Researcher: The binder covers a helical surface of the chaperone modulatory protein CbpM from Thalassobaculum, where leucines lie among charged side chains and a histidine.

The target is: MLDVAAVVAQVHGLSEERLMVWVEEGLVRPVRQEGVLAFAEVDVARLRLLVTLESDLEVERDTVPMVVDLLDQIHGLRRALRTLGEAVARQPAAVRDDIRATVVALQRTDGSPVDVEDEG

The starting minibinder is: SSKRRVKIAEALGILKLASGGSADEALEALSPMLESLSPERVEYVRRKLKKVEGMDPDEAIFAAFEIIEEVREMIEEEED

The predicted pose of the binder on its target:
Amino acid sequence: MLDVAAVVAQVHGLSEERLMVWVEEGLVRPVRQEGVLAFAEVDVARLRLLVTLESDLEVERDTVPMVVDLLDQIHGLRRALRTLGEAVARQPAAVRDDIRATVVALQRTDGSPVDVEDEG
Amino acid sequence: SSKRRVKIAEALGILKLASGGSADEALEALSPMLESLSPERVEYVRRKLKKVEGMDPDEAIFAAFEIIEEVREMIEEEED
């Protein structure tokens, strides 16, 4: 666990001012130990990501929270899909084949936005 | 510049991993950074990126920066 001074020293391009803003905005969530903020390795990595967005990619600082939120949402969706994929992979081959065929069928109708169907 | 292009590629690779992207997506984003590396070293990087798949967001970000440091070291060795 690192205190504020150690984090600022370790993370290139980070100022104490920016660090405290991001803590206040909830973009990094250190623990409070005996009235002092303590940062784990994952917190430091998240701070490096924030600096990357602001400095390397020049994301406007008021926009950084939106970008982080979008990254987190995309990650969550990808994890959900990975979990679903693993669940499907554990099914018998016949079930997997039926799911695959249904997905293909749904993609054909979704990729062909023709409103009229010839049923009669 | 070449250094700017590499730095942007590095940042985009980090973003791919931070957003839960696949190893192949991250490798594609990093490609300007990997141009000087042998195919053997690129395959090593691919295997490291593959291990990031499935990590939670904080672990993925930490692992991403660790991998980038390894790549930087490889680039310095190739330039010697």

Modeller: All structures and binding effects here are predictions, not measurements. Each round is compared with the reference, the best design so far. Replaced residues are always the binder's, and their contact partners the target's.

Researcher: What comes of glutamine in place of Met55, asparagine in place of Asp58, leucine in place of Ile61 and tyrosine in place of Phe65? Met55's backbone bonds to target His75, Asp58 pairs with Arg46, and Ile61 and Phe65 share Leu49.

Modeller: Predicted binding is weaker. Tyr65 adds hydrogen bonds, including to target Thr52, but neutral Asn58 loses the salt bridge. That may contribute, though no replacement is isolated.

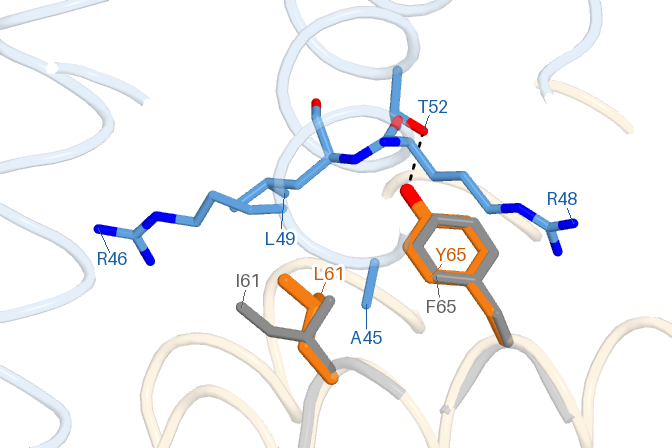
Tyrosine in place of Phe65 and leucine in place of Ile61 near Leu49 and Thr52, with old side chains gray, new ones orange and target residues blue. These views use one predicted model apiece and draw its polar contacts as dashes; a bond that most other predictions lack is treated as absent in the text.

Researcher: Next come glutamate in place of Arg4, glycine in place of Ala18, asparagine in place of Asp56 and histidine in place of Asp58. Arg4 and Asp58 pair with target Glu58 and Arg46, Ala18 touches Leu49, and Asp56 grazes His75.

Modeller: These are expected to hurt greatly. No reliable binding arrangement emerges, possibly because both charge pairings are disrupted.

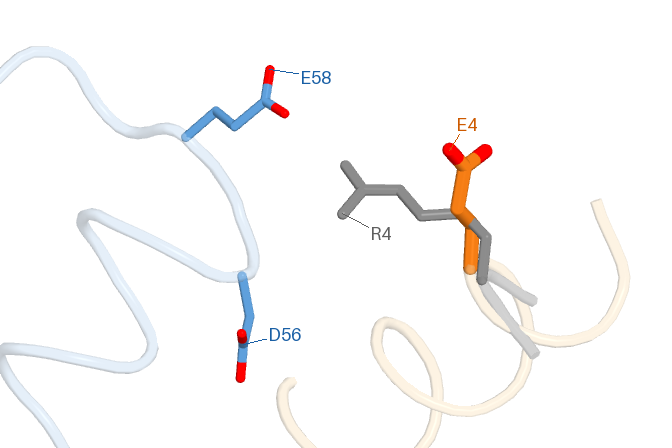
Glutamate in place of Arg4, overlaid on the reference pose, near target Asp56 and Glu58.

Researcher: And methionine in place of Ile61, which rests against target Ala45, Arg46 and Leu49?

Modeller: It is predicted to be very damaging, leaving the binder's placement uncertain. This helical site may need a compact, branched side chain.

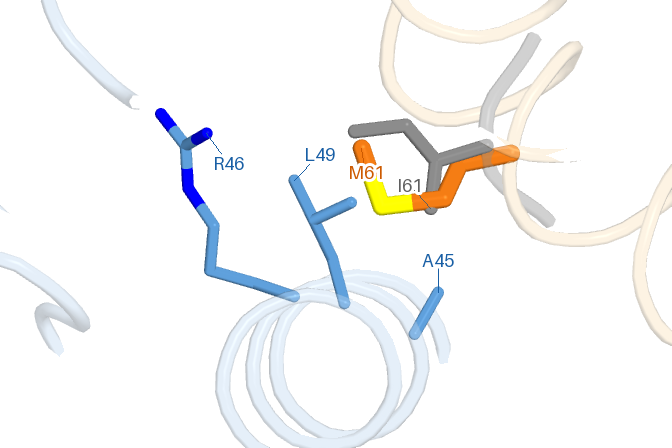
Methionine in place of Ile61 beside target Ala45, Arg46 and Leu49.

Researcher: Consider tryptophan in place of both Glu25 and Asp58, threonine in place of Pro57 and glutamine in place of Phe65. The originals meet target Arg78, Arg46, His75 and Leu49, respectively.

Modeller: The set is expected to reduce affinity. Trp58 makes broad contact, but the binder shifts, both acidic residues' salt bridges vanish, and its Ala11 and Leu15 leave target Leu57. The losses may outweigh the gains.

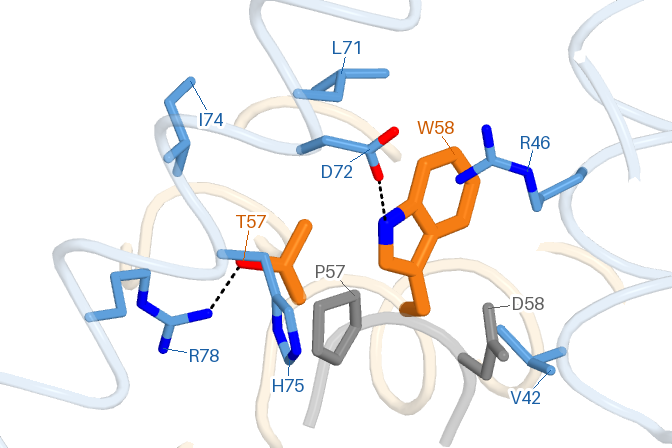
Tryptophan in place of Asp58 and threonine in place of Pro57 near target Arg46, Asp72 and His75.

Researcher: What about tyrosine in place of Ile14, which only brushes target Leu49?

Modeller: Predicted binding is much weaker, with no dependable pose. So faint a contact explains little; perhaps the ring disturbs the binder's own packing.

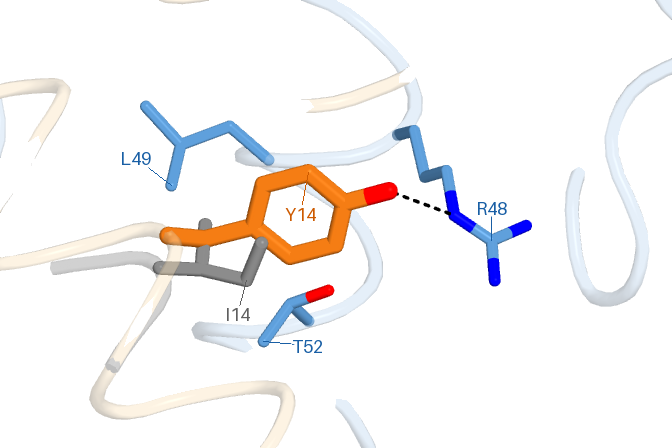
Tyrosine in place of Ile14 near target Arg48, Leu49 and Thr52.

Researcher: Take leucine in place of Ser19, tyrosine in place of Gly21, asparagine in place of Pro57 and lysine in place of Phe62. Ser19 hydrogen-bonds to target His75 and Arg78, Gly21 skims Arg78, Pro57 meets His75, and Phe62 covers Glu41 and Ala45.

Modeller: Together they are expected to hurt. Asn57 bonds to target Asp72 and Lys62 pairs with Glu41, but Leu19 lacks the serine's hydrogen bonds, a plausible cost.

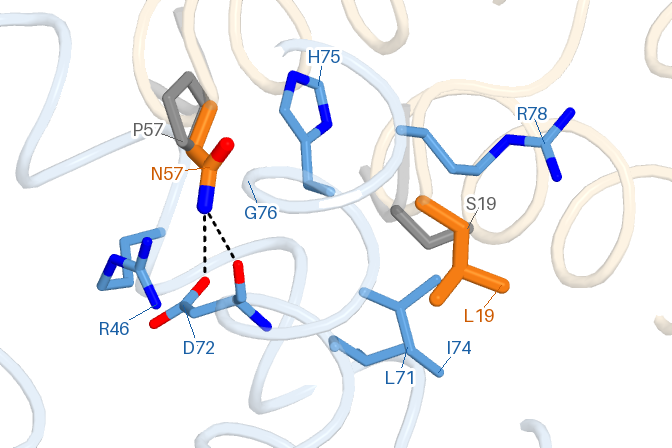
Leucine in place of Ser19 and asparagine in place of Pro57 near target Asp72, His75 and Arg78.

Researcher: And tyrosine in place of Gly21 alone, in the loop beside target Arg78?

Modeller: Predicted binding is weaker. The ring lies against target Ile74 and Arg78, while binder Ser19 loses its Leu71 contact and backbone bond to Arg78. Added bulk may unsettle that neighbor.

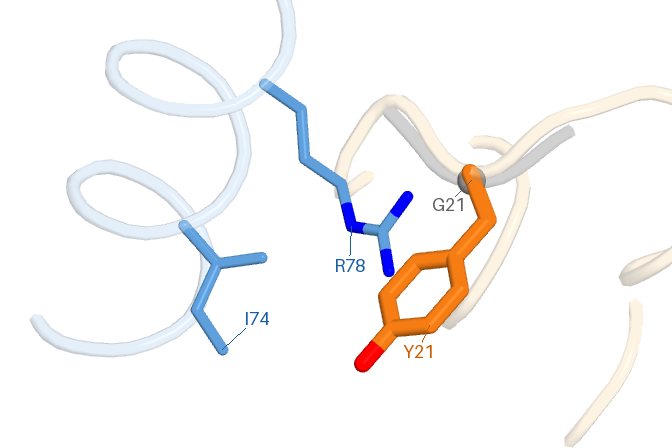
Tyrosine in place of Gly21 beside target Ile74 and Arg78.

Researcher: How about tyrosine in place of Pro57, which leans on target His75 from the start of the fourth helix?

Modeller: This is expected to help, and it joins the reference. Tyr57 reaches target Leu71 and Asp72 as well as His75, suggesting that the ring fills space proline leaves open. Backbone hydrogen bonds also form from Tyr57 to His75 and from binder Gly54 to Arg79.

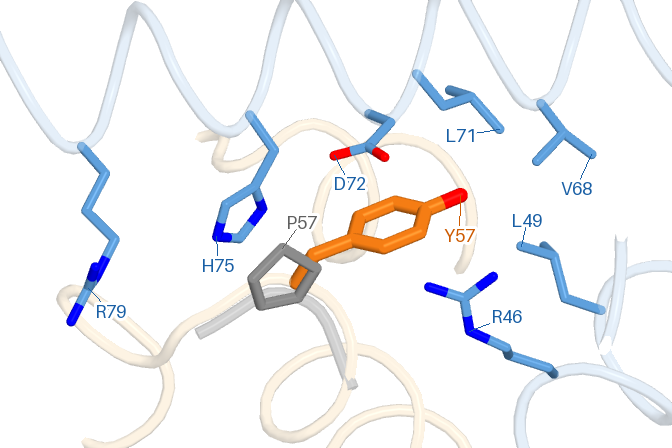
Tyrosine in place of Pro57 near target Leu71, Asp72 and His75.

Researcher: What follows from glutamine in place of Phe65, whose ring lies on target Arg48 and Leu49?

Modeller: It is expected to reduce affinity sharply. Gln65 bonds to the backbone of target Ala45 but leaves Leu49. A polar bond probably cannot repay the lost hydrophobic cover.

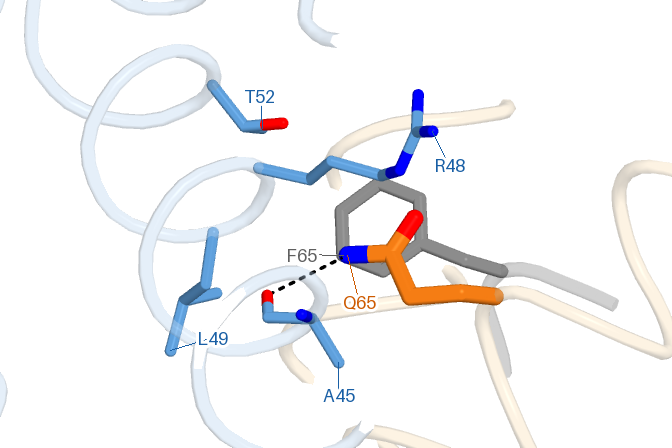
Glutamine in place of Phe65 near target Ala45, Arg48 and Leu49.

Researcher: And glutamine in place of the binder's Asp56, a loop residue just reaching target His75 and Arg79?

Modeller: That is predicted to be damaging. The contacts stay marginal and do not explain why.

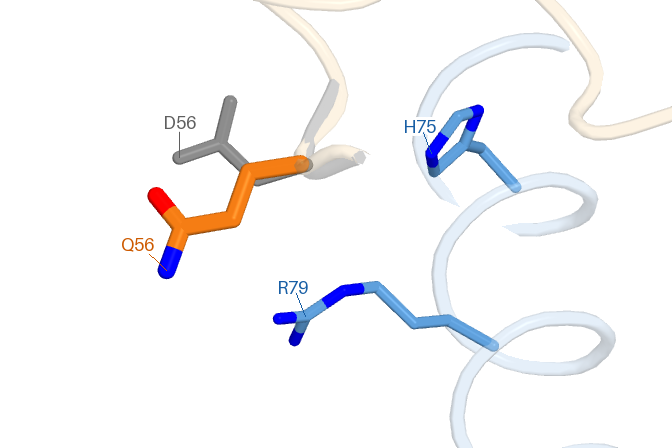
Glutamine in place of Asp56 near target His75 and Arg79.

Researcher: What of alanine in place of Gly54, whose backbone bonds to target Arg79?

Modeller: It is predicted to be tolerated, with about the same binding, so the reference keeps glycine. The bond fades, suggesting that it is dispensable.

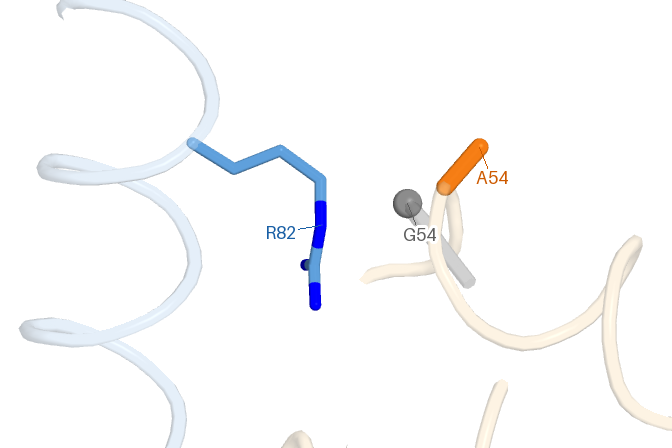
Alanine in place of Gly54, shown with target Arg82.

Researcher: How does isoleucine in place of Phe62 fare, against target Glu41 and Ala45?

Modeller: Predicted binding is stronger, and the replacement is carried forward. Ile62 keeps those partners and adds target Val42. Its branched shape may fit better, although binder Glu66 now sits near the similarly charged Glu41.

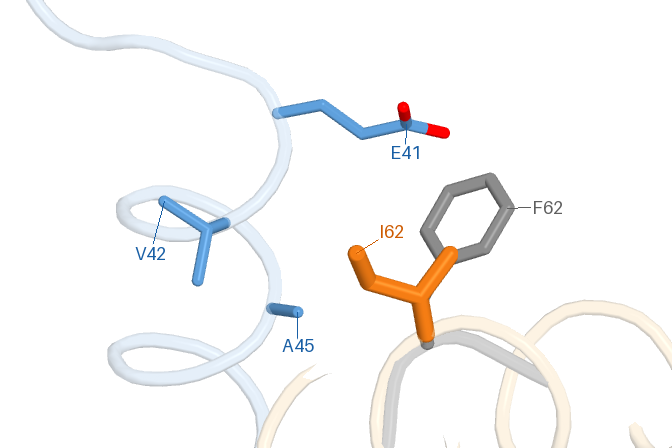
Isoleucine in place of Phe62 beside target Glu41, Val42 and Ala45.

Researcher: On this reference, what about glutamine in place of Phe65, which still covers target Arg48 and Leu49?

Modeller: Again it is expected to hurt badly. Gln65 trades Leu49 for Ala45 as before, so Ile62 apparently cannot compensate.

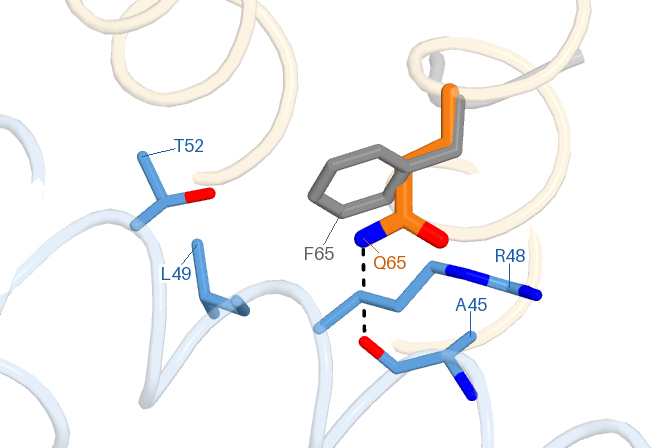
Glutamine in place of Phe65 beside target Ala45, Arg48 and Leu49.

Researcher: Now take valine in place of Lys16, proline in place of Ser22, and serine in place of both Asp56 and Ala60. Lys16 grazes target Arg78, Ser22 has no consistent partner, and the others skim His75.

Modeller: The combination is predicted to be advantageous and becomes the reference. Ser60 hydrogen-bonds to target His75, while the rest make little or no contact. A small hydroxyl may suit the histidine's polar ring, but the credit belongs to the whole set.

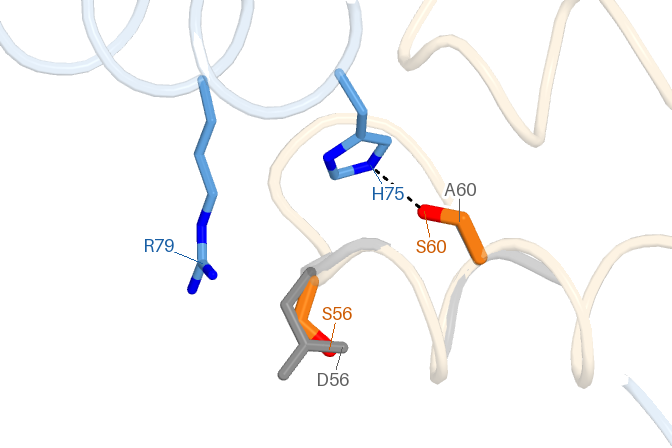
Serine in place of Asp56 and Ala60 near target His75 and Arg79.

Researcher: And arginine in place of Phe65, over target Arg48 and Leu49?

Modeller: Predicted binding is far weaker. Arg65 puts positive charge beside target Arg48, and both it and binder Ile61 lose Leu49. Repulsion and poorer packing probably combine.

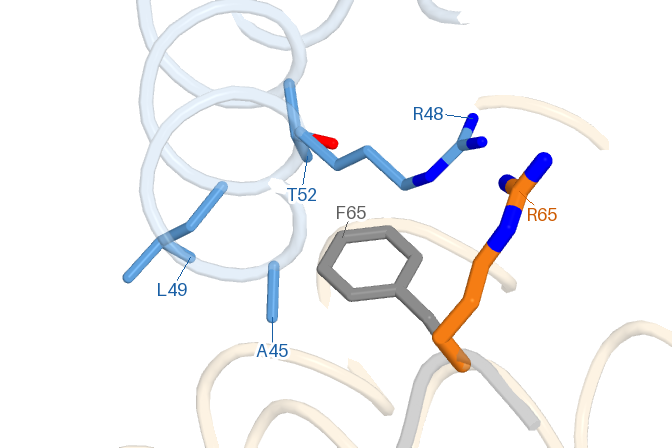
Arginine in place of Phe65 near target Arg48 and Leu49.

Researcher: Consider methionine in place of Asp58, arginine in place of Ile62, and leucine in place of both Ile61 and Phe65. Asp58 pairs with target Arg46, Ile62 touches Glu41, Val42 and Ala45, and the others share Leu49.

Modeller: This round is expected to reduce affinity greatly. Arg62 pairs with target Glu41 but leaves Val42 and Ala45, Met58 forfeits the salt bridge, and Leu65 misses Leu49. Any of these losses could matter.

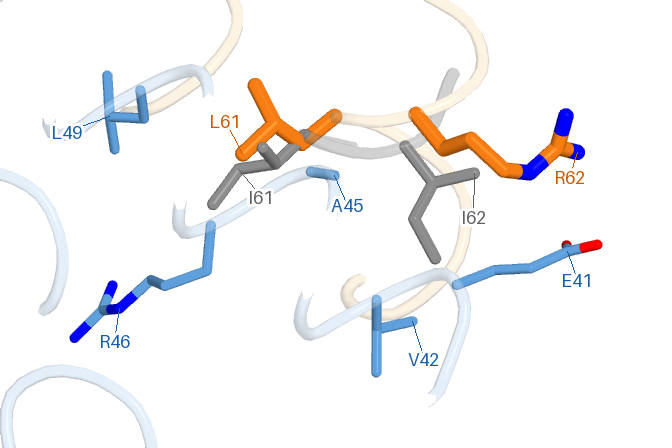
Arginine in place of Ile62 and leucine in place of Ile61 near target Glu41, Ala45 and Leu49.

Researcher: What about phenylalanine in place of both Leu15 and Leu17, glutamate in place of Met55 and tyrosine in place of Phe65? Leu15 meets target Leu53 and Leu57, Leu17 brushes His75, Met55's backbone bonds to it, and Phe65 covers Arg48 and Leu49.

Modeller: They are predicted to be strongly damaging. Phe15 leaves its leucine partners for target Leu71, which may be costly. Glu55 keeps the backbone bond and Tyr65 adds hydrogen bonds, but individual effects cannot be separated.

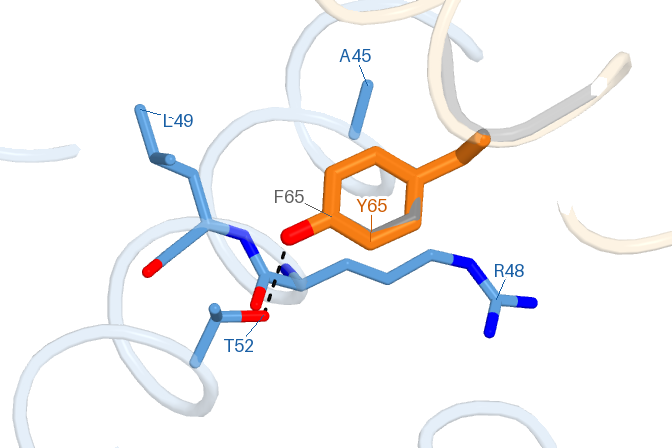
Tyrosine in place of Phe65 near target Arg48, Leu49 and Thr52.

Researcher: Which design stands best overall?

Modeller: The one carrying Val16, Pro22, Ser56, Tyr57, Ser60 and Ile62. Its predicted binding is far stronger than at the start, and its interface is modelled with confidence.

Its sequence is: SSKRRVKIAEALGILVLASGGPADEALEALSPMLESLSPERVEYVRRKLKKVEGMSYDESIIAAFEIIEEVREMIEEEED

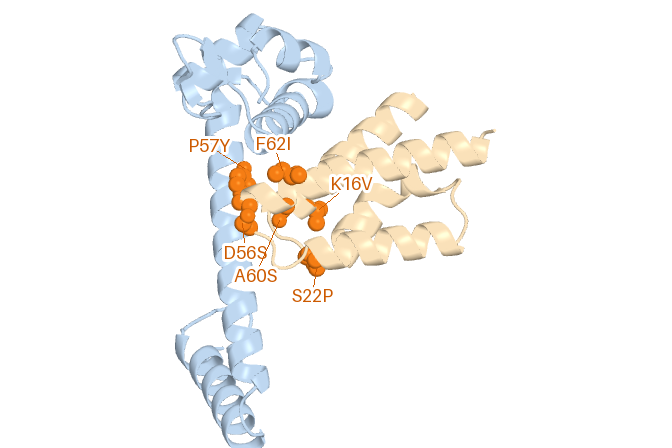
The final complex, with the target pale blue, the binder pale orange and side chains that differ from the start as orange spheres.

Researcher: What does this target want from a binder?

Modeller: The predictions favor closely fitted hydrophobic side chains: Phe65 and Ile61 on target Leu49, Ile62 by Val42, Leu15 on Leu53 and Leu57, and the Tyr57 ring across Leu71, Asp72 and His75. Around these they favor acidic Asp58 facing target Arg46 and small, polar Ser19 and Ser60 bonding to Arg78 and His75, though the evidence for these and Leu15 comes from combined replacements. They argue against glutamine or arginine at binder position 65, methionine at 61, glutamine at 56, and tyrosine at 14 or 21.